# A nanobody against restriction endonuclease subunit S

The target is restriction endonuclease subunit S from Bacillota, possibly a single domain of it.

Target sequence: MELKQLASIIQGNIPTRIEVSEGVSIETITMQELNYIANVSDDLPVEKHIVVQGDKLNTYSLTQNKDVVVGLSSGKAIVIDNKRANRLILSNLAIIRIKDTNLLDPYYLCWLINNNKAEIRKMQQGTTAVSIIPLSKLKSFDVTLVPIETQRTIGKIDELKRQRDRTTHSIEAKKADVLAQQLMIIYEKESKDGKKRV

Starting nanobody, numbered sequentially rather than by an antibody scheme: QVQLQESGGGLVQAGGSLRLSCAASGNIYSNWLLGWYRQAPGKEREFVAGIRENSRWYADSVKGRFTISRDNAKNTVYLQMNSLKPEDTAVYYCAASENNDKDTYWGQGTQVTVSS

Modelled complex:
């Protein structure tokens, strides 16, 4: 079944068309934040805000809980939680807003997108030097509707794996930092001791 | 259809407070953008505050003085206005819309007048 039959697909706003000098400051979902949540990068995201016209706030592409947000250059997806609801998305991202979550589970869809590399690469072909997924190709993404209970099981396991992998990466990064600091302490001590000998 | 009714407007001295209420009838879901706008005589309607789920937005002119809140059980949105200034004098409108909605539902408006 094509994704457009199951969800609304909303492209992010073009920043130069909406940004103003005075108005309402809105936090964005960045590609950096998406990549961090999807375990593509270990770099902690930096908050980014954009100032927009408040009287047009209802016209902007803002996230909602259980939205699936996809990076159009990376082909990576995340599920929006309550903490990331009502954030502005920009034109490098798209929102997939599922019409009926009893038919298609958002975590299952996220898993499908992130684990169907061959289909994502097909959607990216024929673009410029930077591979970009056209919105039309995303709308035509083939979704296999297994029983909803199976979808929820796959989605739950994938979300737990994502959280475990993030935790493991964070621990290993901290161990590497401690080791690097310990080596510097040793070097500094031996450098001072060498000067005393000489 | 959605119908909105404002209440709580009136005359108040500068430095005073008012609380506006907007009762909604019809199908308003928690993911709708609810908000307050105001229009002073001879000026365009301007955004004051908005709320969707747990997110709130304020115009710079009211930050720190006004607070928007929502009671989902009563299907009502509130605007607590503190430290009122004569410049806050306007007709205040409640508004409701879905995300990316072409239609915005408006209330009738309630007059707020702040005297020096």
């Amino acid at each position: 079944m094509e994704l457009k039959q199951l969800a609304s697909i909303i492209q992010g706003n073009i920043p130069t068309r909406i940004e103003v000098s005075e108005g309402v400051s809105i936090e964005t979902i960045t590609m950096q934040e998406l990549n961090y949540i999807a375990n593509v990068s270990d770099d902690l995201p930096v908050e980014k805000h954009i100032v927009v016209q408040g009287d047009k706030l209802n016209t902007y592409s803002l996230t909602q809980n259980k939205d699936v947000v996809v990076g159009l250059s990376s082909g990576k997806a995340i599920v929006i939680d309550n903490k990331r609801a009502n954030r502005l998305i920009l034109s490098n991202l798209a929102i997939i807003r599922i019409k009926d979550t009893n038919l298609l589970d958002p975590y299952y869809l996220c898993w499908l997108i992130n684990n169907n590399k061959a289909e994502i690469r097909k959607m990216q072909q024929g673009t410029t030097a930077v591979s970009i997924i056209p919105l039309s190709k995303l709308k035509s993404f083939d979704v296999t509707l297994v029983p909803i209970e199976t979808q929820r099981t796959i989605g739950k396991i994938d979300e737990l794996k994502r959280q475990r992998d993030r935790t493991t990466h964070s621990i290993e990064a901290k161990k590497a930092d401690v080791l690097a600091q310990q080596l510097m302490i040793i070097y500094e001590k031996e450098s001072k001791d060498g000067k005393k000998r000489v | 259809q959605v119908q909105l009714q404002e209440s709580g407007g009136g005359l108040v001295q500068a430095g005073g407070s008012l609380r506006l209420s907007c009762a909604a009838s019809g199908n308003i879901y928690s993911n709708w953008l609810l908000g307050w706008y105001r229009q002073a005589p001879g000026k365009e309607r301007e955004f004051v505050a908005g709320i969707r789920e747990n997110s709130r937005w304020y115009a710079d002119s009211v930050k720190g003085r006004f607070t928007i809140s929502r009671d989902n059980a009563k299907n009502t949105v509130y605007l607590q206005m503190n430290s009122l200034k004569p410049e806050d004098t306007a007709v205040y409108y409640c508004a409701a819309s879905e995300n990316n909605d072409k239609d915005t539902y408006w209330g009738q408006g309630t007059q707020v007048t702040v005297s020096s």

All structures and binding outcomes here are computed predictions, not measurements.

## CDR2 and the strand at target N86

The first variant makes the substitution R52->K in the binder's CDR2, and predicted affinity is much higher. The arginine lies against target L62 and N86, and hydrogen-bonds to N86 through both its side chain and its backbone. Lysine keeps the N86 interactions and gives up L62. Its slimmer tip may fit more easily here while keeping the positive charge, but the contacts alone do not explain so large a gain. This variant becomes the working design.

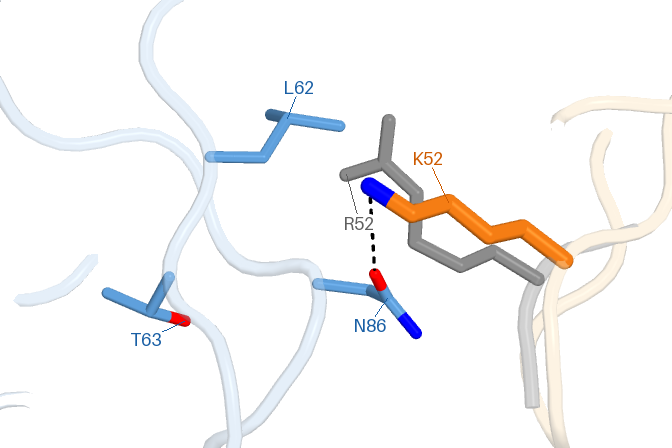
R52->K beside target L62, T63 and N86, with the old side chain in gray, the new one in orange and target residues in blue. The close-ups each come from a single predicted structure, whose polar contacts are dashed; the text goes by what most predictions agree on, which may be fewer bonds.

With Y58->M, also in CDR2, the ranking is essentially unchanged. Tyrosine and methionine both only graze target G23 and V24, so the ring has little to offer the interface. A backbone hydrogen bond appears between binder D60 and target G23 without any evident benefit. The working design keeps Y58.

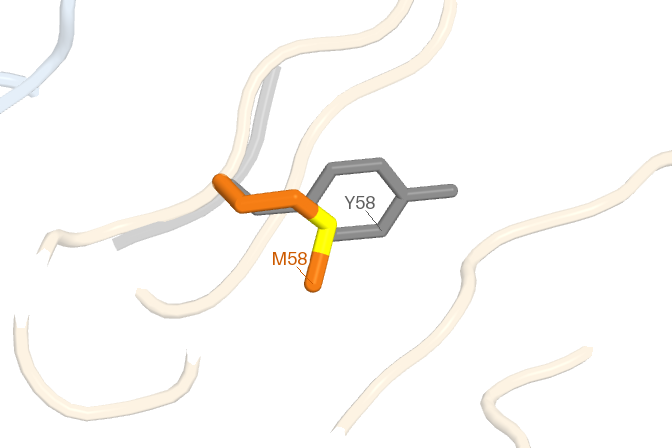
Y58->M, with no target residue near enough to be drawn.

Next comes S55->Q in CDR2, and the modelled interface deteriorates sharply. The serine both touches target N86 and hydrogen-bonds to it, whereas glutamine only touches it. Glutamine can form hydrogen bonds too, but its polar group sits farther from the backbone, and the longer side chain probably fits poorly so close to N86. Serine stays.

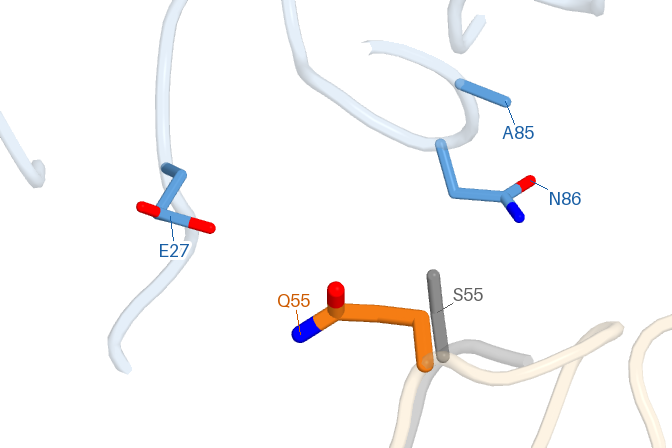
S55->Q near target E27, A85 and N86.

Pairing K52->Q in CDR2 with S97->H in CDR3 gives a variant that ranks far worse. In the working design, K52 bonds to target N86 and S97 rests against target N58. The variant has no reliably predicted binding position, so there are no new contacts to interpret. The lost charge at 52, the added bulk at 97 or both could be responsible, and neither substitution is kept.

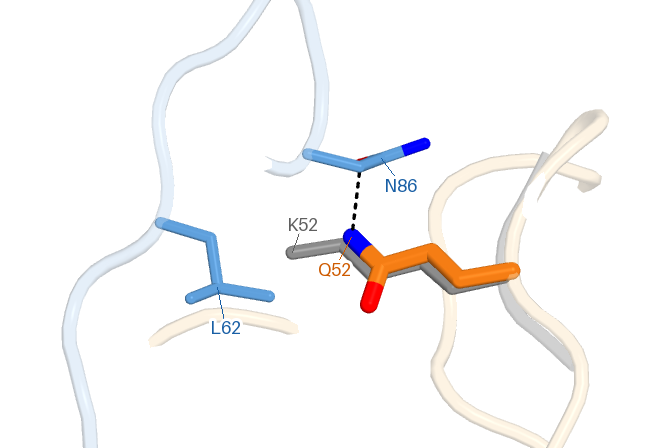
K52->Q with target L62 and N86.

## The CDR loops around target N58 and N86

L33->I in CDR1 is combined with N99->Q in CDR3, and the modelled interface improves. Isoleucine covers target L57 and N58 just as leucine does. The visible difference is at binder position 99, where asparagine only brushes target N58 and Q64. Glutamine, one methylene longer, hydrogen-bonds to the backbone of target L57, N58 and Y60 and fits against N58 and L62. That extra reach is a plausible source of the gain, although neither substitution is tested alone. Both enter the working design.

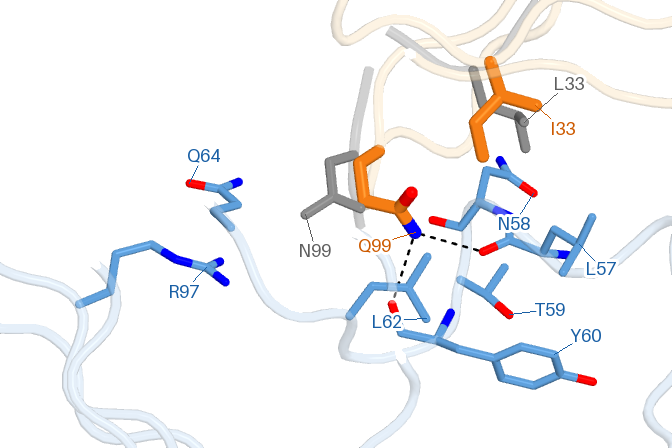
N99->Q and L33->I among target L57, N58, T59, Y60, L62, Q64 and R97.

Y58->F in CDR2 leaves predicted affinity about where it was. Phenylalanine lacks the hydroxyl of tyrosine and makes the same glancing contact with target G23 and V24. As with methionine, the result suggests a peripheral position. The substitution is not adopted.

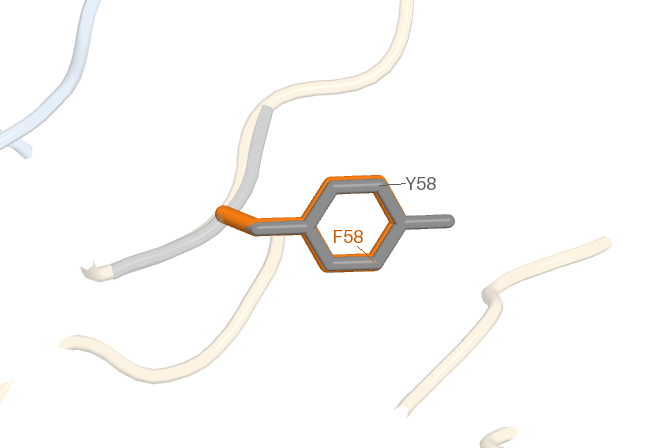
Y58->F, which has no target residue close enough to show.

Predicted affinity is lower when K52->R and E53->D are made together in CDR2. Both new residues still hydrogen-bond to target N86, but the arginine does not pack against it as lysine does. Farther away, binder Q99 loses its bond to the backbone of target L57 and its contact with L62. Binder F47 gains contact with target D55 and binder E98 gains a backbone bond to target N58, which evidently does not compensate. The result agrees with the earlier preference for lysine, though the shorter acid at 53 may also contribute. K52 and E53 remain.

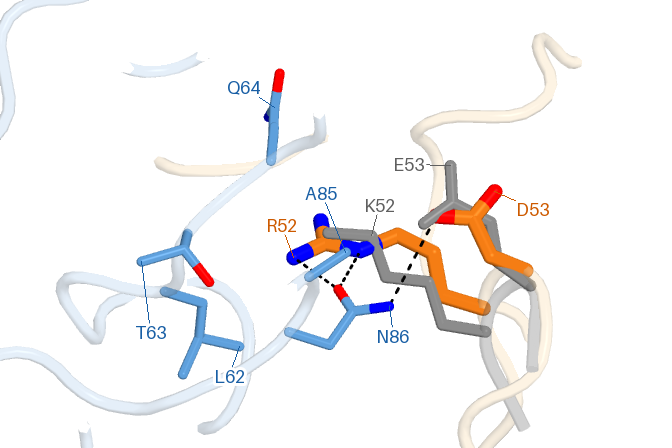
K52->R and E53->D near target L62, T63, Q64, A85 and N86.

The CDR3 substitution S97->N ranks about the same as the working design. Asparagine sits against target N58 as serine does, and its amide finds no new hydrogen bond. Binder Q99 loses contact with target L62, which suggests that this contact alone matters little. S97 is retained.

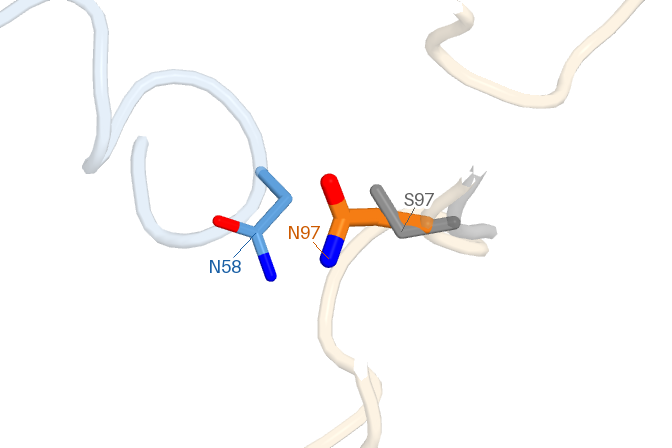
S97->N next to target N58.

A variant carrying E53->A in CDR2 and N100->T in CDR3 has much lower predicted affinity. Alanine cannot make the glutamate's hydrogen bond to target N86 and scarcely reaches that residue. Threonine preserves the backbone-to-backbone bond between binder position 100 and target N58. The lost bond at 53 is the more obvious explanation, but a β-branched threonine could also strain CDR3, and this pair cannot separate the two effects. Both are discarded.

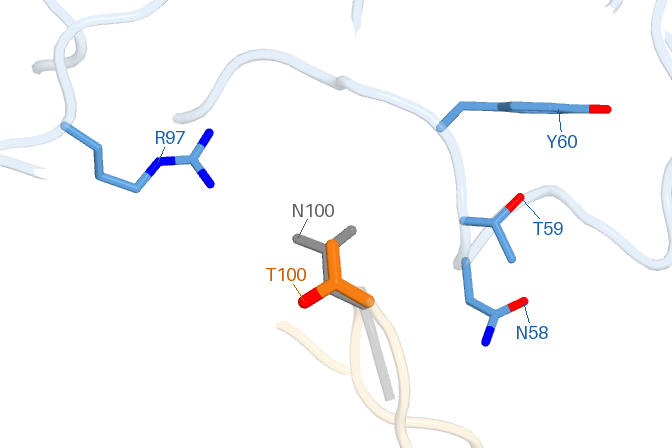
N100->T alongside target N58, T59, Y60 and R97.

## CDR3 along target D55 to Y60

The next variant carries N100->G, D101->Y and T104->K, all in CDR3, and it ranks better. Binder positions 100 and 101 keep their bonds to target N58, which use the binder's backbone and so can survive a change of side chain. T104, which bonds to N58 in the starting design, has no consistent target contact by this stage. Lysine in its place reaches the backbone of target D55 and donates a hydrogen bond. That bond may help, as may the flexibility of glycine or the removal of a negative charge, but the credit belongs to the set. All three join the working design.

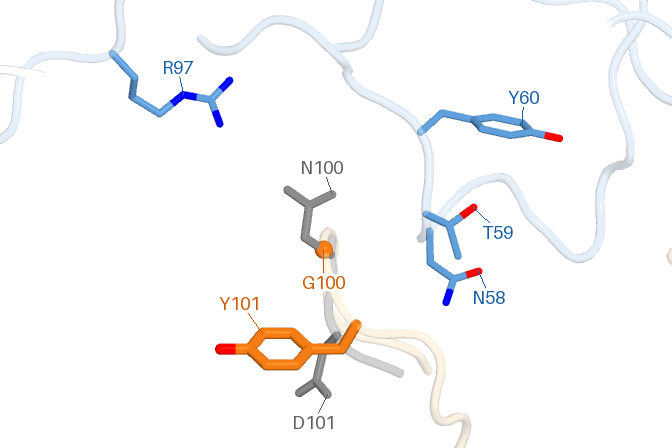
N100->G and D101->Y beside target N58, T59, Y60 and R97.

## The edges of the CDR2 and CDR3 contacts

E53->Q in CDR2 makes no appreciable difference to the modelled interface. Glutamine has about the same length as glutamate and keeps the hydrogen bond to target N86. The negative charge therefore seems dispensable when that bond is preserved. The working design keeps E53.

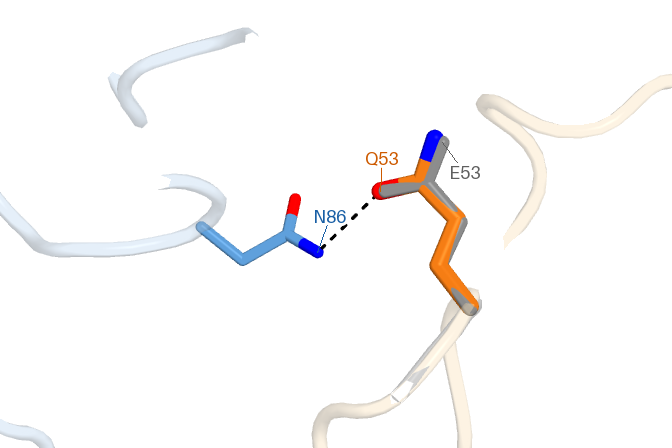
E53->Q with target N86.

Predicted affinity also holds level with E98->L in CDR3. Either side chain makes only marginal contact with target N58. Exchanging an acid for a hydrophobic residue is a big chemical change, but it probably counts for little with so little target surface in reach. E98 stays.

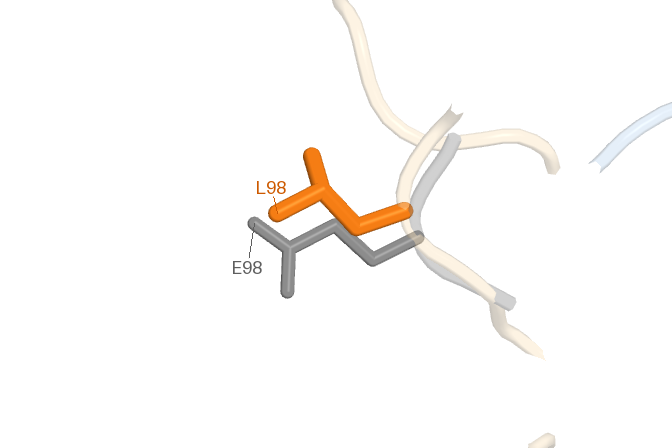
E98->L, with no target residue within drawing range.

When Y58->A in CDR2 is combined with G100->M and K102->A in CDR3, the variant ranks far worse. Beforehand, binder Y58 skims target G23 and V24, binder K102 skims target N58 and T59, and G100 bonds backbone to backbone with N58. Afterwards, the prediction settles on no dependable binding position. Methionine might crowd the loop at 100, or the alanines might remove support within the nanobody, but no cause can be singled out. None of these is carried forward.

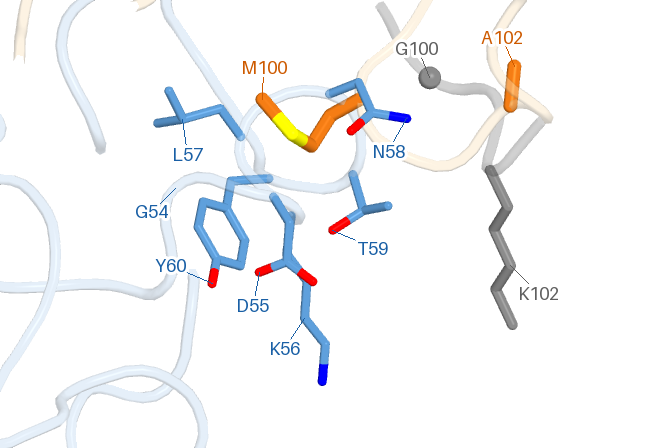
G100->M and K102->A, with the variant laid onto the earlier design's pose, near target G54, D55, K56, L57, N58, T59 and Y60.

The ranking hardly moves with S55->T in CDR2. In the current working design, the serine touches target N86 but no longer hydrogen-bonds to it. Threonine keeps the contact and restores a bond, to no clear advantage. Set beside the glutamine result, this suggests that compact size matters more here than the bond itself. S55 is left in place.

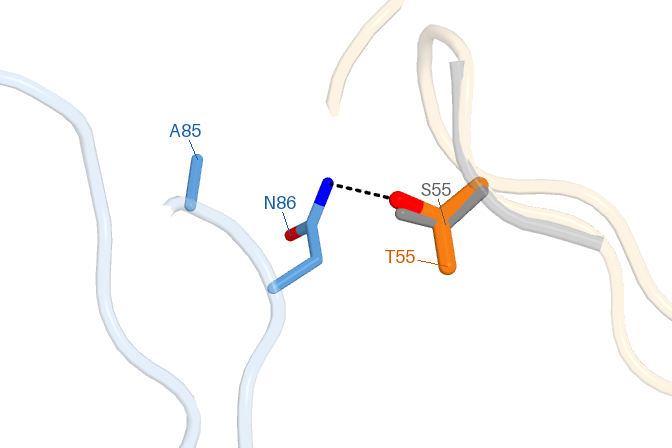
S55->T beside target A85 and N86.

S97->A in CDR3 is likewise neutral for predicted affinity. Alanine rests on target N58 as serine does, so the hydroxyl appears unnecessary. Serine, asparagine and alanine, all fairly small, serve about equally, and the working design keeps serine.

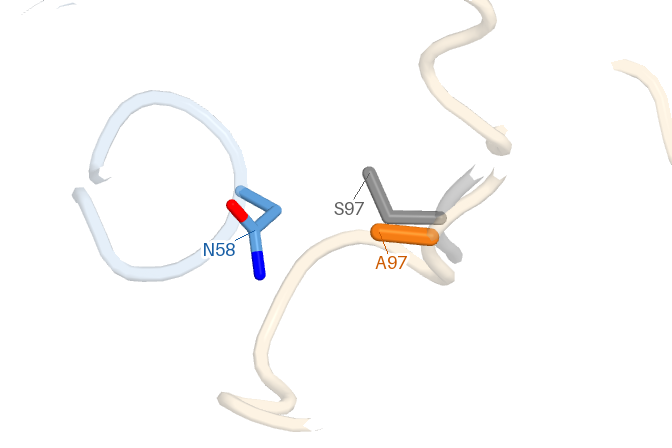
S97->A against target N58.

With K52->Q and S55->Y together in CDR2, the modelled interface deteriorates greatly. Both original residues contact target N86, but the variant docks in a different pose. Q52 now hydrogen-bonds to target S73 and touches N92, while Y55 lies on target S73 and S74. A bulky ring at 55, the loss of lysine or both may make the original fit unfavorable. The variant is dropped.

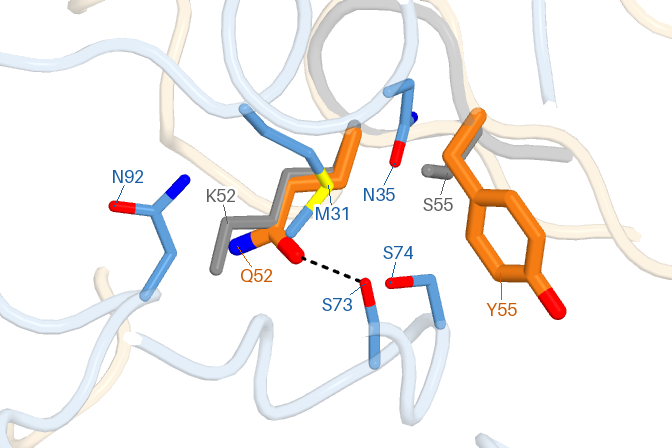
K52->Q and S55->Y, with the old binder laid onto the new pose, near target M31, N35, S73, S74 and N92.

## The interface as a whole

The best design overall carries L33->I, R52->K, N99->Q, N100->G, D101->Y and T104->K. It ranks far better than the starting nanobody, and its interface is predicted with confidence.

Final sequence: QVQLQESGGGLVQAGGSLRLSCAASGNIYSNWILGWYRQAPGKEREFVAGIKENSRWYADSVKGRFTISRDNAKNTVYLQMNSLKPEDTAVYYCAASEQGYKDKYWGQGTQVTVSS

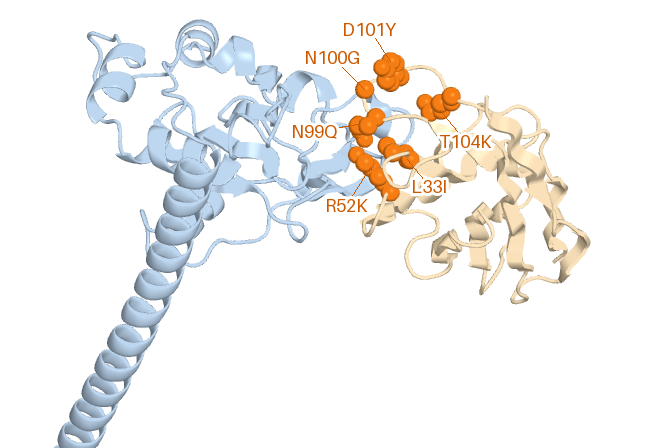
The final complex, with the target in pale blue, the binder in pale orange and side chains that differ from the start as orange spheres.

The predictions favor a binder that holds both the strand at target N86 and the short helix around target L57 and N58. At N86, they favor lysine at binder position 52, a hydrogen-bonding glutamate or glutamine at 53, and a compact serine or threonine at 55.

At the helix, the favored design engages the target's backbone. Binder Q99 reaches that of target L57, N58 and Y60, and binder K104 reaches that of target D55. Binder G100 and Y101 bond to target N58 through their own backbone, and a small residue suits position 97.

Hydrophobic and aromatic binder residues complete the surface. I33 covers target L57 and N58, F47 meets target V24, G54 and L57, W57 meets target V24, I26, L57 and N86, and Y37 lies on target D55. The three aromatics are never varied, so their importance is inferred from contacts alone. Binder positions 58 and 98 tolerate the single substitutions tried but gain nothing from them.

The predictions argue against arginine at binder position 52 and a long side chain at 55. Glutamine at 52, aspartate or alanine at 53, tyrosine at 55, alanine at 58 or 102, histidine at 97, and threonine or methionine at 100 also call for caution, although each appears only in combinations that rank worse.